# Nanobody substitutions against a bacterial aspartic protease

A phenylalanine on a β-strand sits at the center of this site on the target, a bacterial Clan AA aspartic protease, and all three CDR loops of the starting nanobody touch it.

Target sequence: MIQGVVSPDGVPTIQVQVANQEWAATIDTGFNGDLELPEALRTSLNIRDTFGLVKFALAGGQTIEEYVYIVDFPFDGRLVEAAVTFVSDNQILIGTRLLQDYWLQINFVTRTVALERVAAVS

Starting nanobody: EVQLVESGGGLVQPGGSLTLSCAASGFTISNRIMAWYRQAPGKKRELVAGITYSGITKYMDSVKGRFTISRDNAKNSVYLQMNSLRAEDTAVYYCATRPRSEDGRSIDDPSGLLWGQGTLVTVSS

The predicted pose of the binder on its target:
């Protein structure tokens, strides 16, 4: 089980390890990928594989192309294979694909976050 | 010996559907990025779709919304569901992956990929 907090800005967060350090990461239920990391952390990571250019649609009809990389990511006491895009801001985003085996509980009154791994239903 | 073997090609009417299969042997696909490429007569081989081992997909613009790449690691196989086929989809379709000796290179780079023999798809009235 992973426990986190709802920030003063109302954003659900947990702590994650990147490059052997703890970082606050935002859980973004509107992001259907695995992980977005700051560009500044790229050189501190072991890139395992490269998916290449992926087009993403932006608001207003624009598209961008971003490289998608595969990294080994410590998550919930395990090393998982995460598909990462590197972005210019300094936030870490966790997407719903990384959480597909998890029950996410967010309590905005107590400002608590919990992630609990759940066995896949048949 | 490592191999990729495509099947499921054939002749189909415009607007029709086909499912292509790619069976891998001699290695497991569970930790591999897999792709479909195609080559129309007189054209370069081009990436059609790719899929990561975590299930993230990408498609060339002209097939997005019509084609679906999928994988079944238990069957060591990759699939391409092709719907709403058009004459311009006529090509030999190839399953591909990056061999272990070339880990880290993008699946977008066709040089050095491991290829299957290809399966012909003809879309004609």
């Amino acid at each position: 089980m992973i426990q986190g907090v709802v920030s003063p800005d109302g954003v659900p967060t947990i702590q994650v390890q990147v490059a052997n350090q703890e970082w606050a990461a935002t859980i973004d239920t509107g992001f259907n990928g695995d992980l977005e990391l700051p560009e500044a952390l790229r050189t501190s990571l072991n890139i395992r594989d490269t998916f290449g250019l992926v087009k993403f649609a932006l608001a207003g009809g624009q598209t961008i192309e971003e490289y998608v990389y595969i990294v080994d990511f410590p998550f919930d006491g395990r090393l998982v294979e995460a598909a990462v895009t590197f972005v210019s801001d300094n936030q870490i985003l966790i997407g719903t694909r990384l959480l597909q085996d998890y029950w996410l509980q967010i309590n905005f009154v107590t400002r608590t976050v919990a992630l609990e791994r759940v066995a896949a239903v048949s | 010996e490592v191999q990729l073997v495509e099947s499921g090609g054939g002749l189909v009417q415009p607007g029709g559907s086909l499912t292509l299969s790619c069976a891998a042997s001699g290695f497991t696909i569970s930790n591999r990025i897999m792709a479909w490429y195609r080559q129309a007569p007189g054209k370069k081989r081009e990436l059609v779709a790719g899929i990561t081992y975590s299930g993230i997909t990408k498609y060339m613009d002209s097939v997005k919304g019509r084609f679906t790449i999928s994988r079944d690691n238990a069957k060591n196989s990759v699939y391409l569901q092709m719907n709403s086929l058009r004459a311009e989809d006529t090509a030999v379709y190839y399953c591909a992956t990056r061999p272990r000796s070339e880990d880290g290179r993008s699946i977008d780079d066709p040089s050095g990929l491991l290829w299957g023999q290809g399966t012909l798809v003809t879309v004609s009235s």

Every structure and binding outcome here is a computed prediction, and none comes from an experiment. Residues are numbered sequentially along each chain, not by an antibody scheme. Each variant is made from, and compared with, the best design so far, called the template.

## CDR2 and the target's Phe51 strand

Binder Gly50 grazes target Phe51, while binder Lys58 hydrogen-bonds to the backbone of target Phe51 and Leu53 and rests against Phe51 and Val54. What do Gly50→Val and Lys58→Tyr do together?

Predicted affinity falls sharply, and no reliable binding geometry emerges. Crowding near Phe51 or loss of the lysine's hydrogen bonds could be responsible.

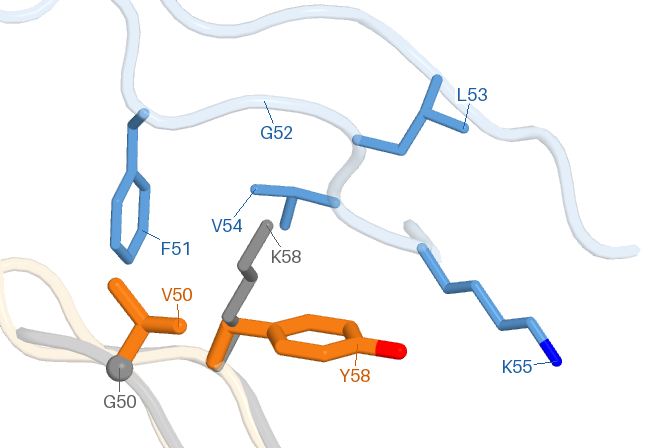
Gly50→Val and Lys58→Tyr are laid onto the template's pose beside target Phe51 to Lys55, with old side chains gray, new ones orange and target residues blue. Only one of the repeated predictions is pictured each time, with dashes for its possible hydrogen bonds; the text follows the consensus of the predictions, so the two can differ.

Binder Ser54 hydrogen-bonds to target Arg97 through both side chain and backbone, and Arg105 in CDR3 brushes target Thr50. How does a variant with Ser54→Gly and Arg105→Lys compare?

Predicted affinity holds about level, and the template stays. The Gly54 backbone bonds to target Glu81, perhaps offsetting the lost bonds, while Lys105 remains peripheral.

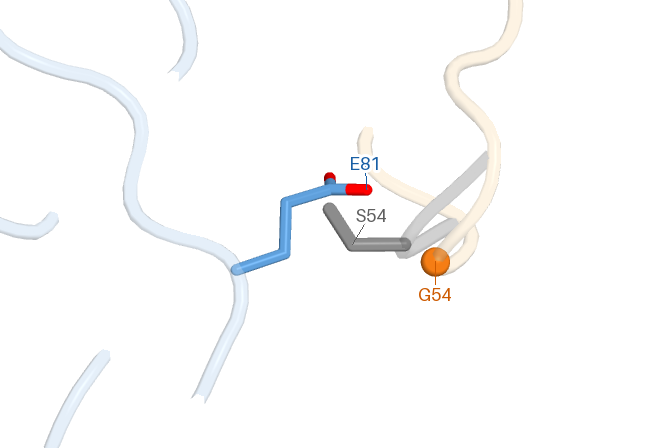
Ser54→Gly is shown near target Glu81, with the template laid onto the new pose.

What if binder Gly50, beside target Phe51, and Ser54, bonded to target Arg97, become acidic through Gly50→Asp and Ser54→Asp?

The predicted loss is large, with no dependable pose. Burying a charge beside an aromatic ring may be costly, though the two substitutions cannot be separated.

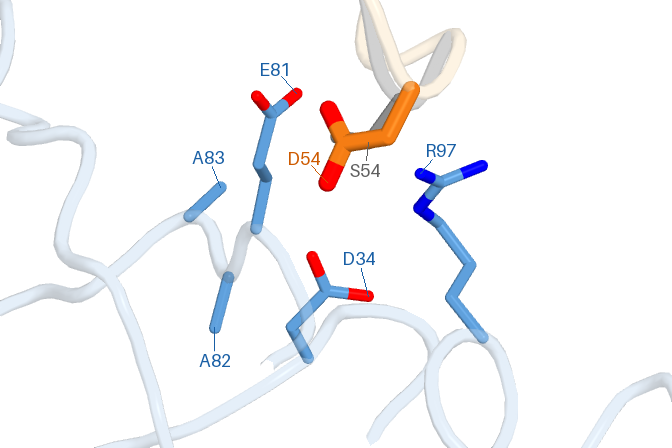
Ser54→Asp is laid onto the template's pose near target Asp34, Glu81 and Arg97.

## CDR2 and CDR3 around target Thr50

Binder Ser106 in CDR3 skims target Thr50, Phe51 and Gly52. What follows from Ser106→Gly combined with Gly50→Ser, at the edge of Phe51?

Predicted affinity falls steeply, and the nanobody cannot be placed with confidence. Valine, aspartate and serine at binder position 50 all accompany large losses, which suggests little room there, although none is tested alone.

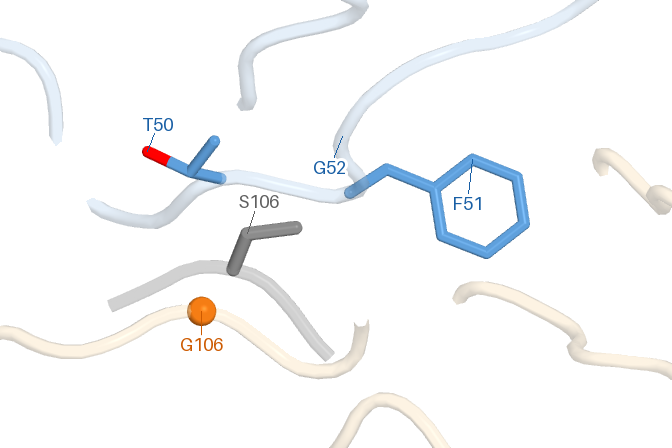
Ser106→Gly is laid onto the template's pose beside target Thr50, Phe51 and Gly52.

Binder Lys58 bonds to the target backbone at Phe51 and Leu53, and the backbone of binder Gly104 bonds to target Thr50. How do Lys58→Glu and Gly104→Phe fare?

They bring a large predicted loss and no credible complex. Glutamate cannot donate hydrogen bonds as lysine does, and phenylalanine may fit poorly in the loop, so either could contribute.

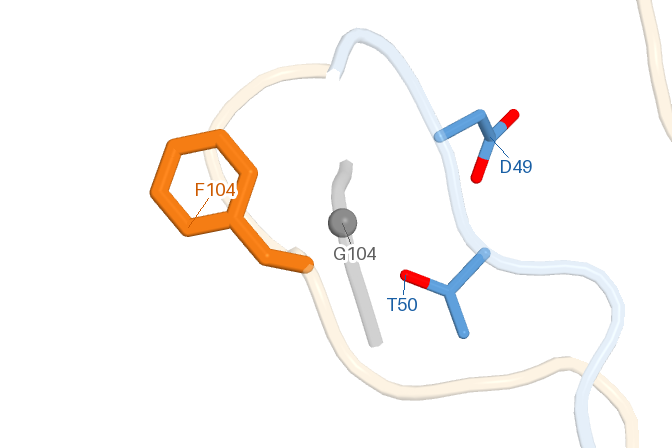
Gly104→Phe is laid onto the template's pose near target Asp49 and Thr50.

Binder Ser106 makes only glancing contact with target Thr50 to Gly52. What does Ser106→Gln do alone?

Predicted affinity falls far, leaving the pose unresolved. The serine's light contacts do not explain this, but a residue so near the strand may lack space for a longer side chain.

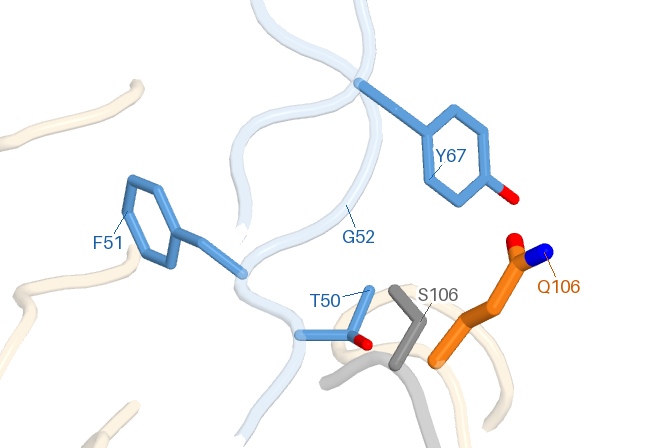
Ser106→Gln is laid onto the template's pose near target Thr50, Phe51, Gly52 and Tyr67.

Binder Ile56 in CDR2 lies against target Phe51, Ala83 and Arg97, and binder Gly104 has its backbone bond to target Thr50. What comes of Ile56→Leu with Gly104→Gln?

Predicted affinity rises, and both substitutions enter the template. Leu56 keeps only the Phe51 contact. Gln104 retains the Thr50 bond, and it also packs against target Ile47 and hydrogen-bonds to its backbone. The reach of this flexible polar side chain plausibly helps, though the leucine may share the credit.

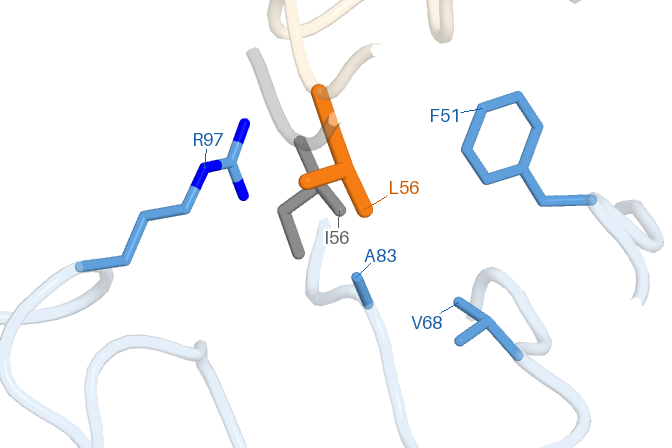
Ile56→Leu is shown with target Phe51, Val68, Ala83 and Arg97.

## The three loops at the center of the site

Binder Ile33 in CDR1 nestles against target Asp49 and Phe51. How does the site respond to Ile33→Phe?

The result is a large predicted loss. Phe33 keeps both neighbors and adds target Thr50 and Ile70, so more contact need not mean a better fit. The rigid ring is probably too bulky here.

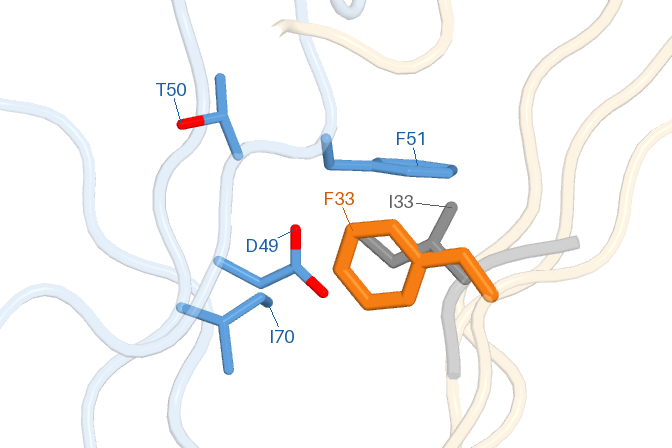
Ile33→Phe is shown among target Asp49, Thr50, Phe51 and Ile70.

Binder Gln104 bonds to target Ile47 and Thr50, and binder Asp108, also in CDR3, bonds to the backbone of target Leu53. What happens with Gln104→Trp and Asp108→Phe?

Predicted affinity falls. Trp104 leans on target Arg48 and Phe108 on target Thr50 and Phe51, but the old hydrogen bonds vanish. The pose shifts, bringing CDR1 to target Arg78 through Val80 and separating binder Lys58 from Leu53. Aromatic packing seems not to repay the lost polar contacts.

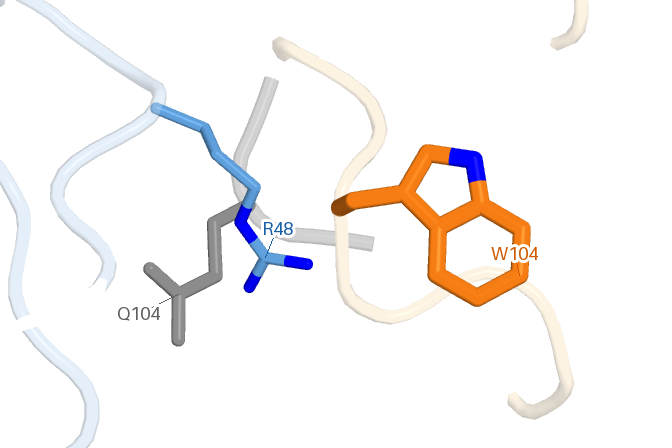
Gln104→Trp is shown beside target Arg48, with the template laid onto the new pose.

Binder Lys58 touches target Phe51 and bonds to the backbone there and at Leu53. What is the effect of Lys58→Arg?

There is a predicted loss. Arg58 keeps those bonds and also touches target Gly52, but binder Asp108 loses its own bond to Leu53. The broader guanidinium group may disturb a spot that the two loops share.

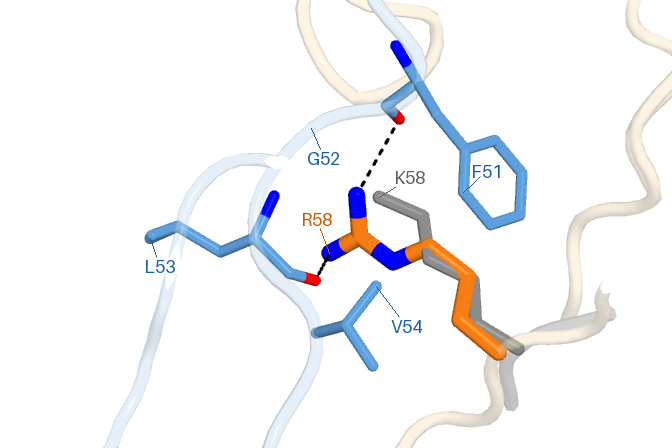
Lys58→Arg is shown along target Phe51 to Val54.

## CDR3 beside target Arg48 and Asp49

Binder Arg105 only brushes target Thr50, and Leu113, further along CDR3, has no lasting target contact. What do Arg105→Leu and Leu113→Arg produce?

They give a predicted gain and are carried forward. Leu105 pairs backbone to backbone with target Arg48 and Thr50, while Arg113 forms a salt bridge with target Asp49. The pose shifts so that binder Asn31 meets target Leu79 to Glu81, at the cost of some contacts, including the bond from binder Lys58 to target Leu53. Moving a positive charge away from Arg48 and toward Asp49 plausibly suits the target, but neither substitution is isolated here.

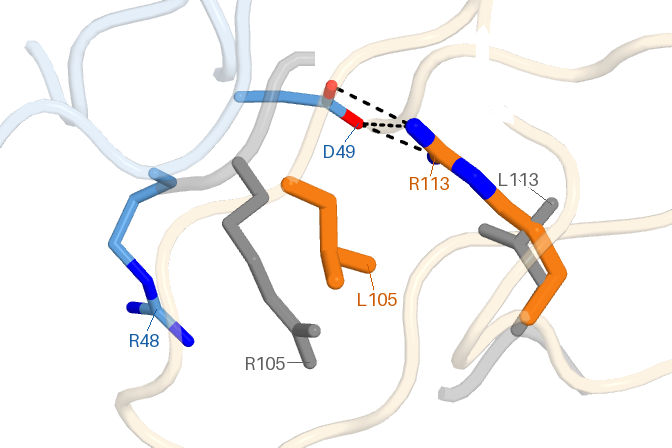
Arg105→Leu and Leu113→Arg are shown near target Arg48 and Asp49, with the template laid onto the new pose.

Binder Leu105 now holds target Arg48 and Thr50 through its backbone. Does Leu105→Val matter?

It does, and predicted affinity falls sharply. Val105 loses the backbone pairing and merely skirts target Arg48 to Thr50, although binder Arg113 is still present. The leucine side chain may favor the loop shape that lets the backbones meet.

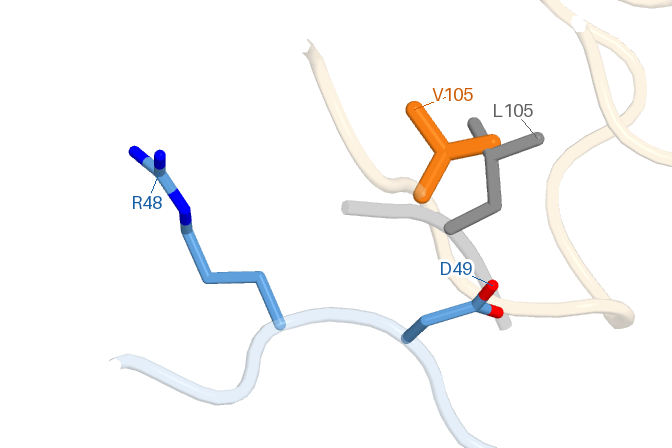
Leu105→Val is shown beside target Arg48 and Asp49.

## CDR1 and the target's Glu81 strand

Binder Asn31 hydrogen-bonds to the backbone of target Leu79, touches Val80 and pairs its own backbone with that of Glu81. Where does Asn31→Thr lead?

Predicted affinity rises, and this variant becomes the template. Thr31 gives up the Leu79 bond but keeps the other contacts. Elsewhere, binder Asp103 gains a hydrogen bond to target Asn46 and a salt bridge with Arg48, while binder Ser106 loses a bond to target Thr50. Threonine's preference for an extended backbone may steady the pairing with Glu81.

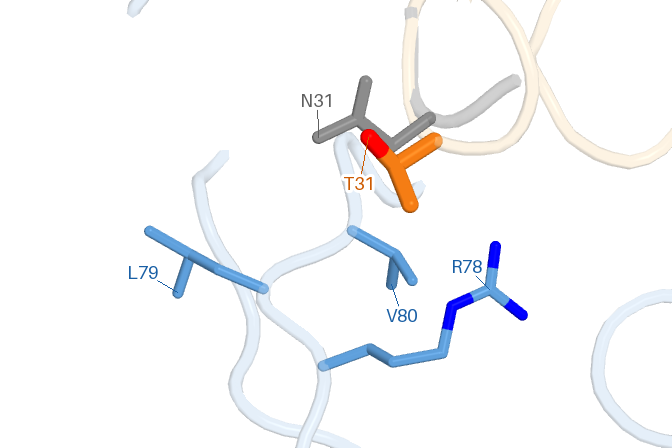
Asn31→Thr is shown beside target Arg78, Leu79 and Val80.

## The charged face of CDR3

Binder Arg100 lies at the fringe of target Arg48. What does the charge reversal Arg100→Asp do?

Predicted affinity is essentially unchanged, so the template is kept. Asp100 finds no steady partner and is probably too remote to benefit from its charge. Binder Ser101 gains a backbone bond to Arg48, while binder Asp103 lets go of target Asn46 and Arg48.

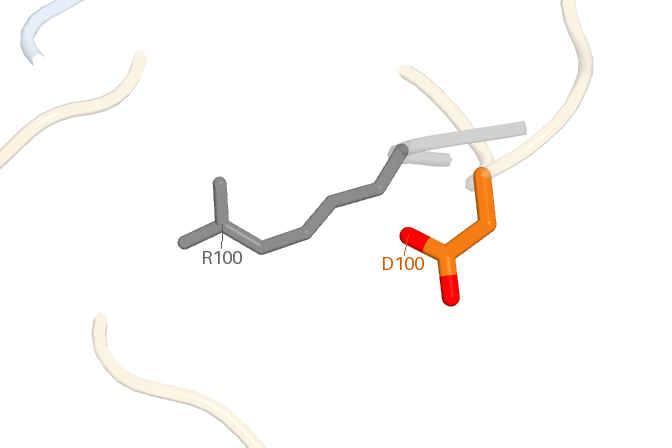
Arg100→Asp is shown with no target residue near enough to draw.

Binder Leu105 pairs with target Arg48 and Thr50, and binder Arg113 bridges to target Asp49. How do Leu105→Lys and Arg113→Lys compare?

A large predicted loss follows. Both interactions disappear, and the pose shifts, pulling binder Thr31 off target Val80 and Glu81. Positive charge at 113 is apparently not enough to hold Asp49, at least when the leucine is also replaced.

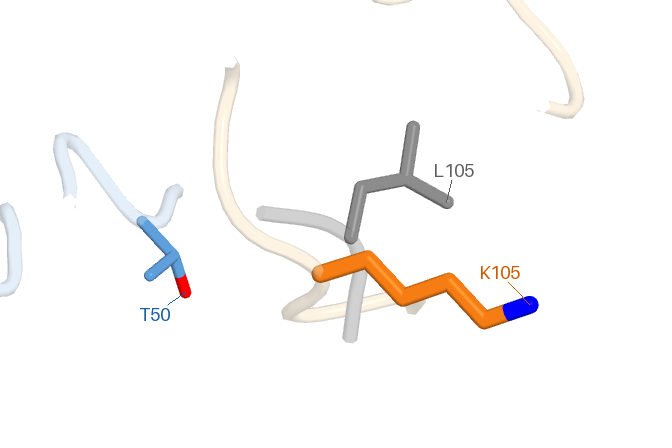
Leu105→Lys is shown near target Thr50, with the template laid onto the new pose.

Starting from the same backbone pairing and salt bridge, what do Leu105→Ile and Arg113→Gly give?

Predicted affinity falls heavily. Ile105 scarcely reaches target Thr50, and Gly113 makes no steady contact, although binder Arg98 picks up a salt bridge with target Asp49. Either substitution may contribute, but isoleucine, like valine, lacks the pairing, which suggests that position 105 needs leucine's shape and not just hydrophobicity.

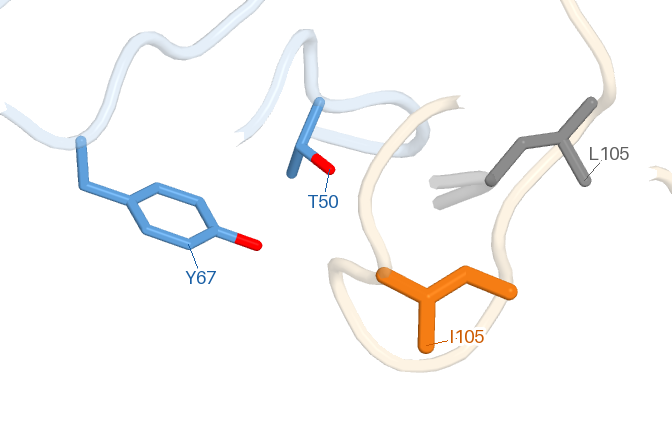
Leu105→Ile is shown near target Thr50 and Tyr67, with the template laid onto the new pose.

## The whole interface

The best design carries Asn31→Thr, Ile56→Leu, Gly104→Gln, Arg105→Leu and Leu113→Arg. Its predicted affinity is far above that of the start, and its interface is modelled with confidence.

Final nanobody: EVQLVESGGGLVQPGGSLTLSCAASGFTISTRIMAWYRQAPGKKRELVAGITYSGLTKYMDSVKGRFTISRDNAKNSVYLQMNSLRAEDTAVYYCATRPRSEDQLSIDDPSGRLWGQGTLVTVSS

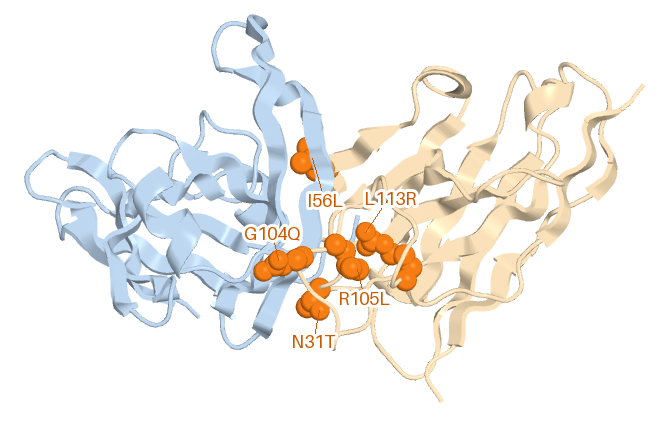
The final complex is shown with the target pale blue, the binder pale orange and the substituted side chains as orange spheres.

The predictions favor a binder that pairs its backbone with two stretches of the target. CDR3 follows target Ile47 to Thr50 through Gln104, Leu105 and Ile107, and leucine is the only residue tried at 105 that makes this pairing. CDR1 meets target Glu81 through position 31, where threonine is preferred to asparagine.

Between these stretches, medium-sized aliphatic side chains suit the surface: binder Ile107 on target Phe51, Ile33 on target Ile70, and Leu56, in the final pose, on target Val54, Phe56 and Val68. Binder Lys58 bonds to the Phe51 backbone and is favored over arginine. Complementary charges complete the interface, with binder Arg113 facing target Asp49, Asp103 facing target Arg48, and Arg98 facing target Asp72 and Glu81.

The predictions disfavor phenylalanine at binder position 33, glutamine at 106 and valine at 105. Less certainly, because these changes come only in pairs, they argue against a side chain at 50, aromatic rings at 104 or 108, and giving up Arg113.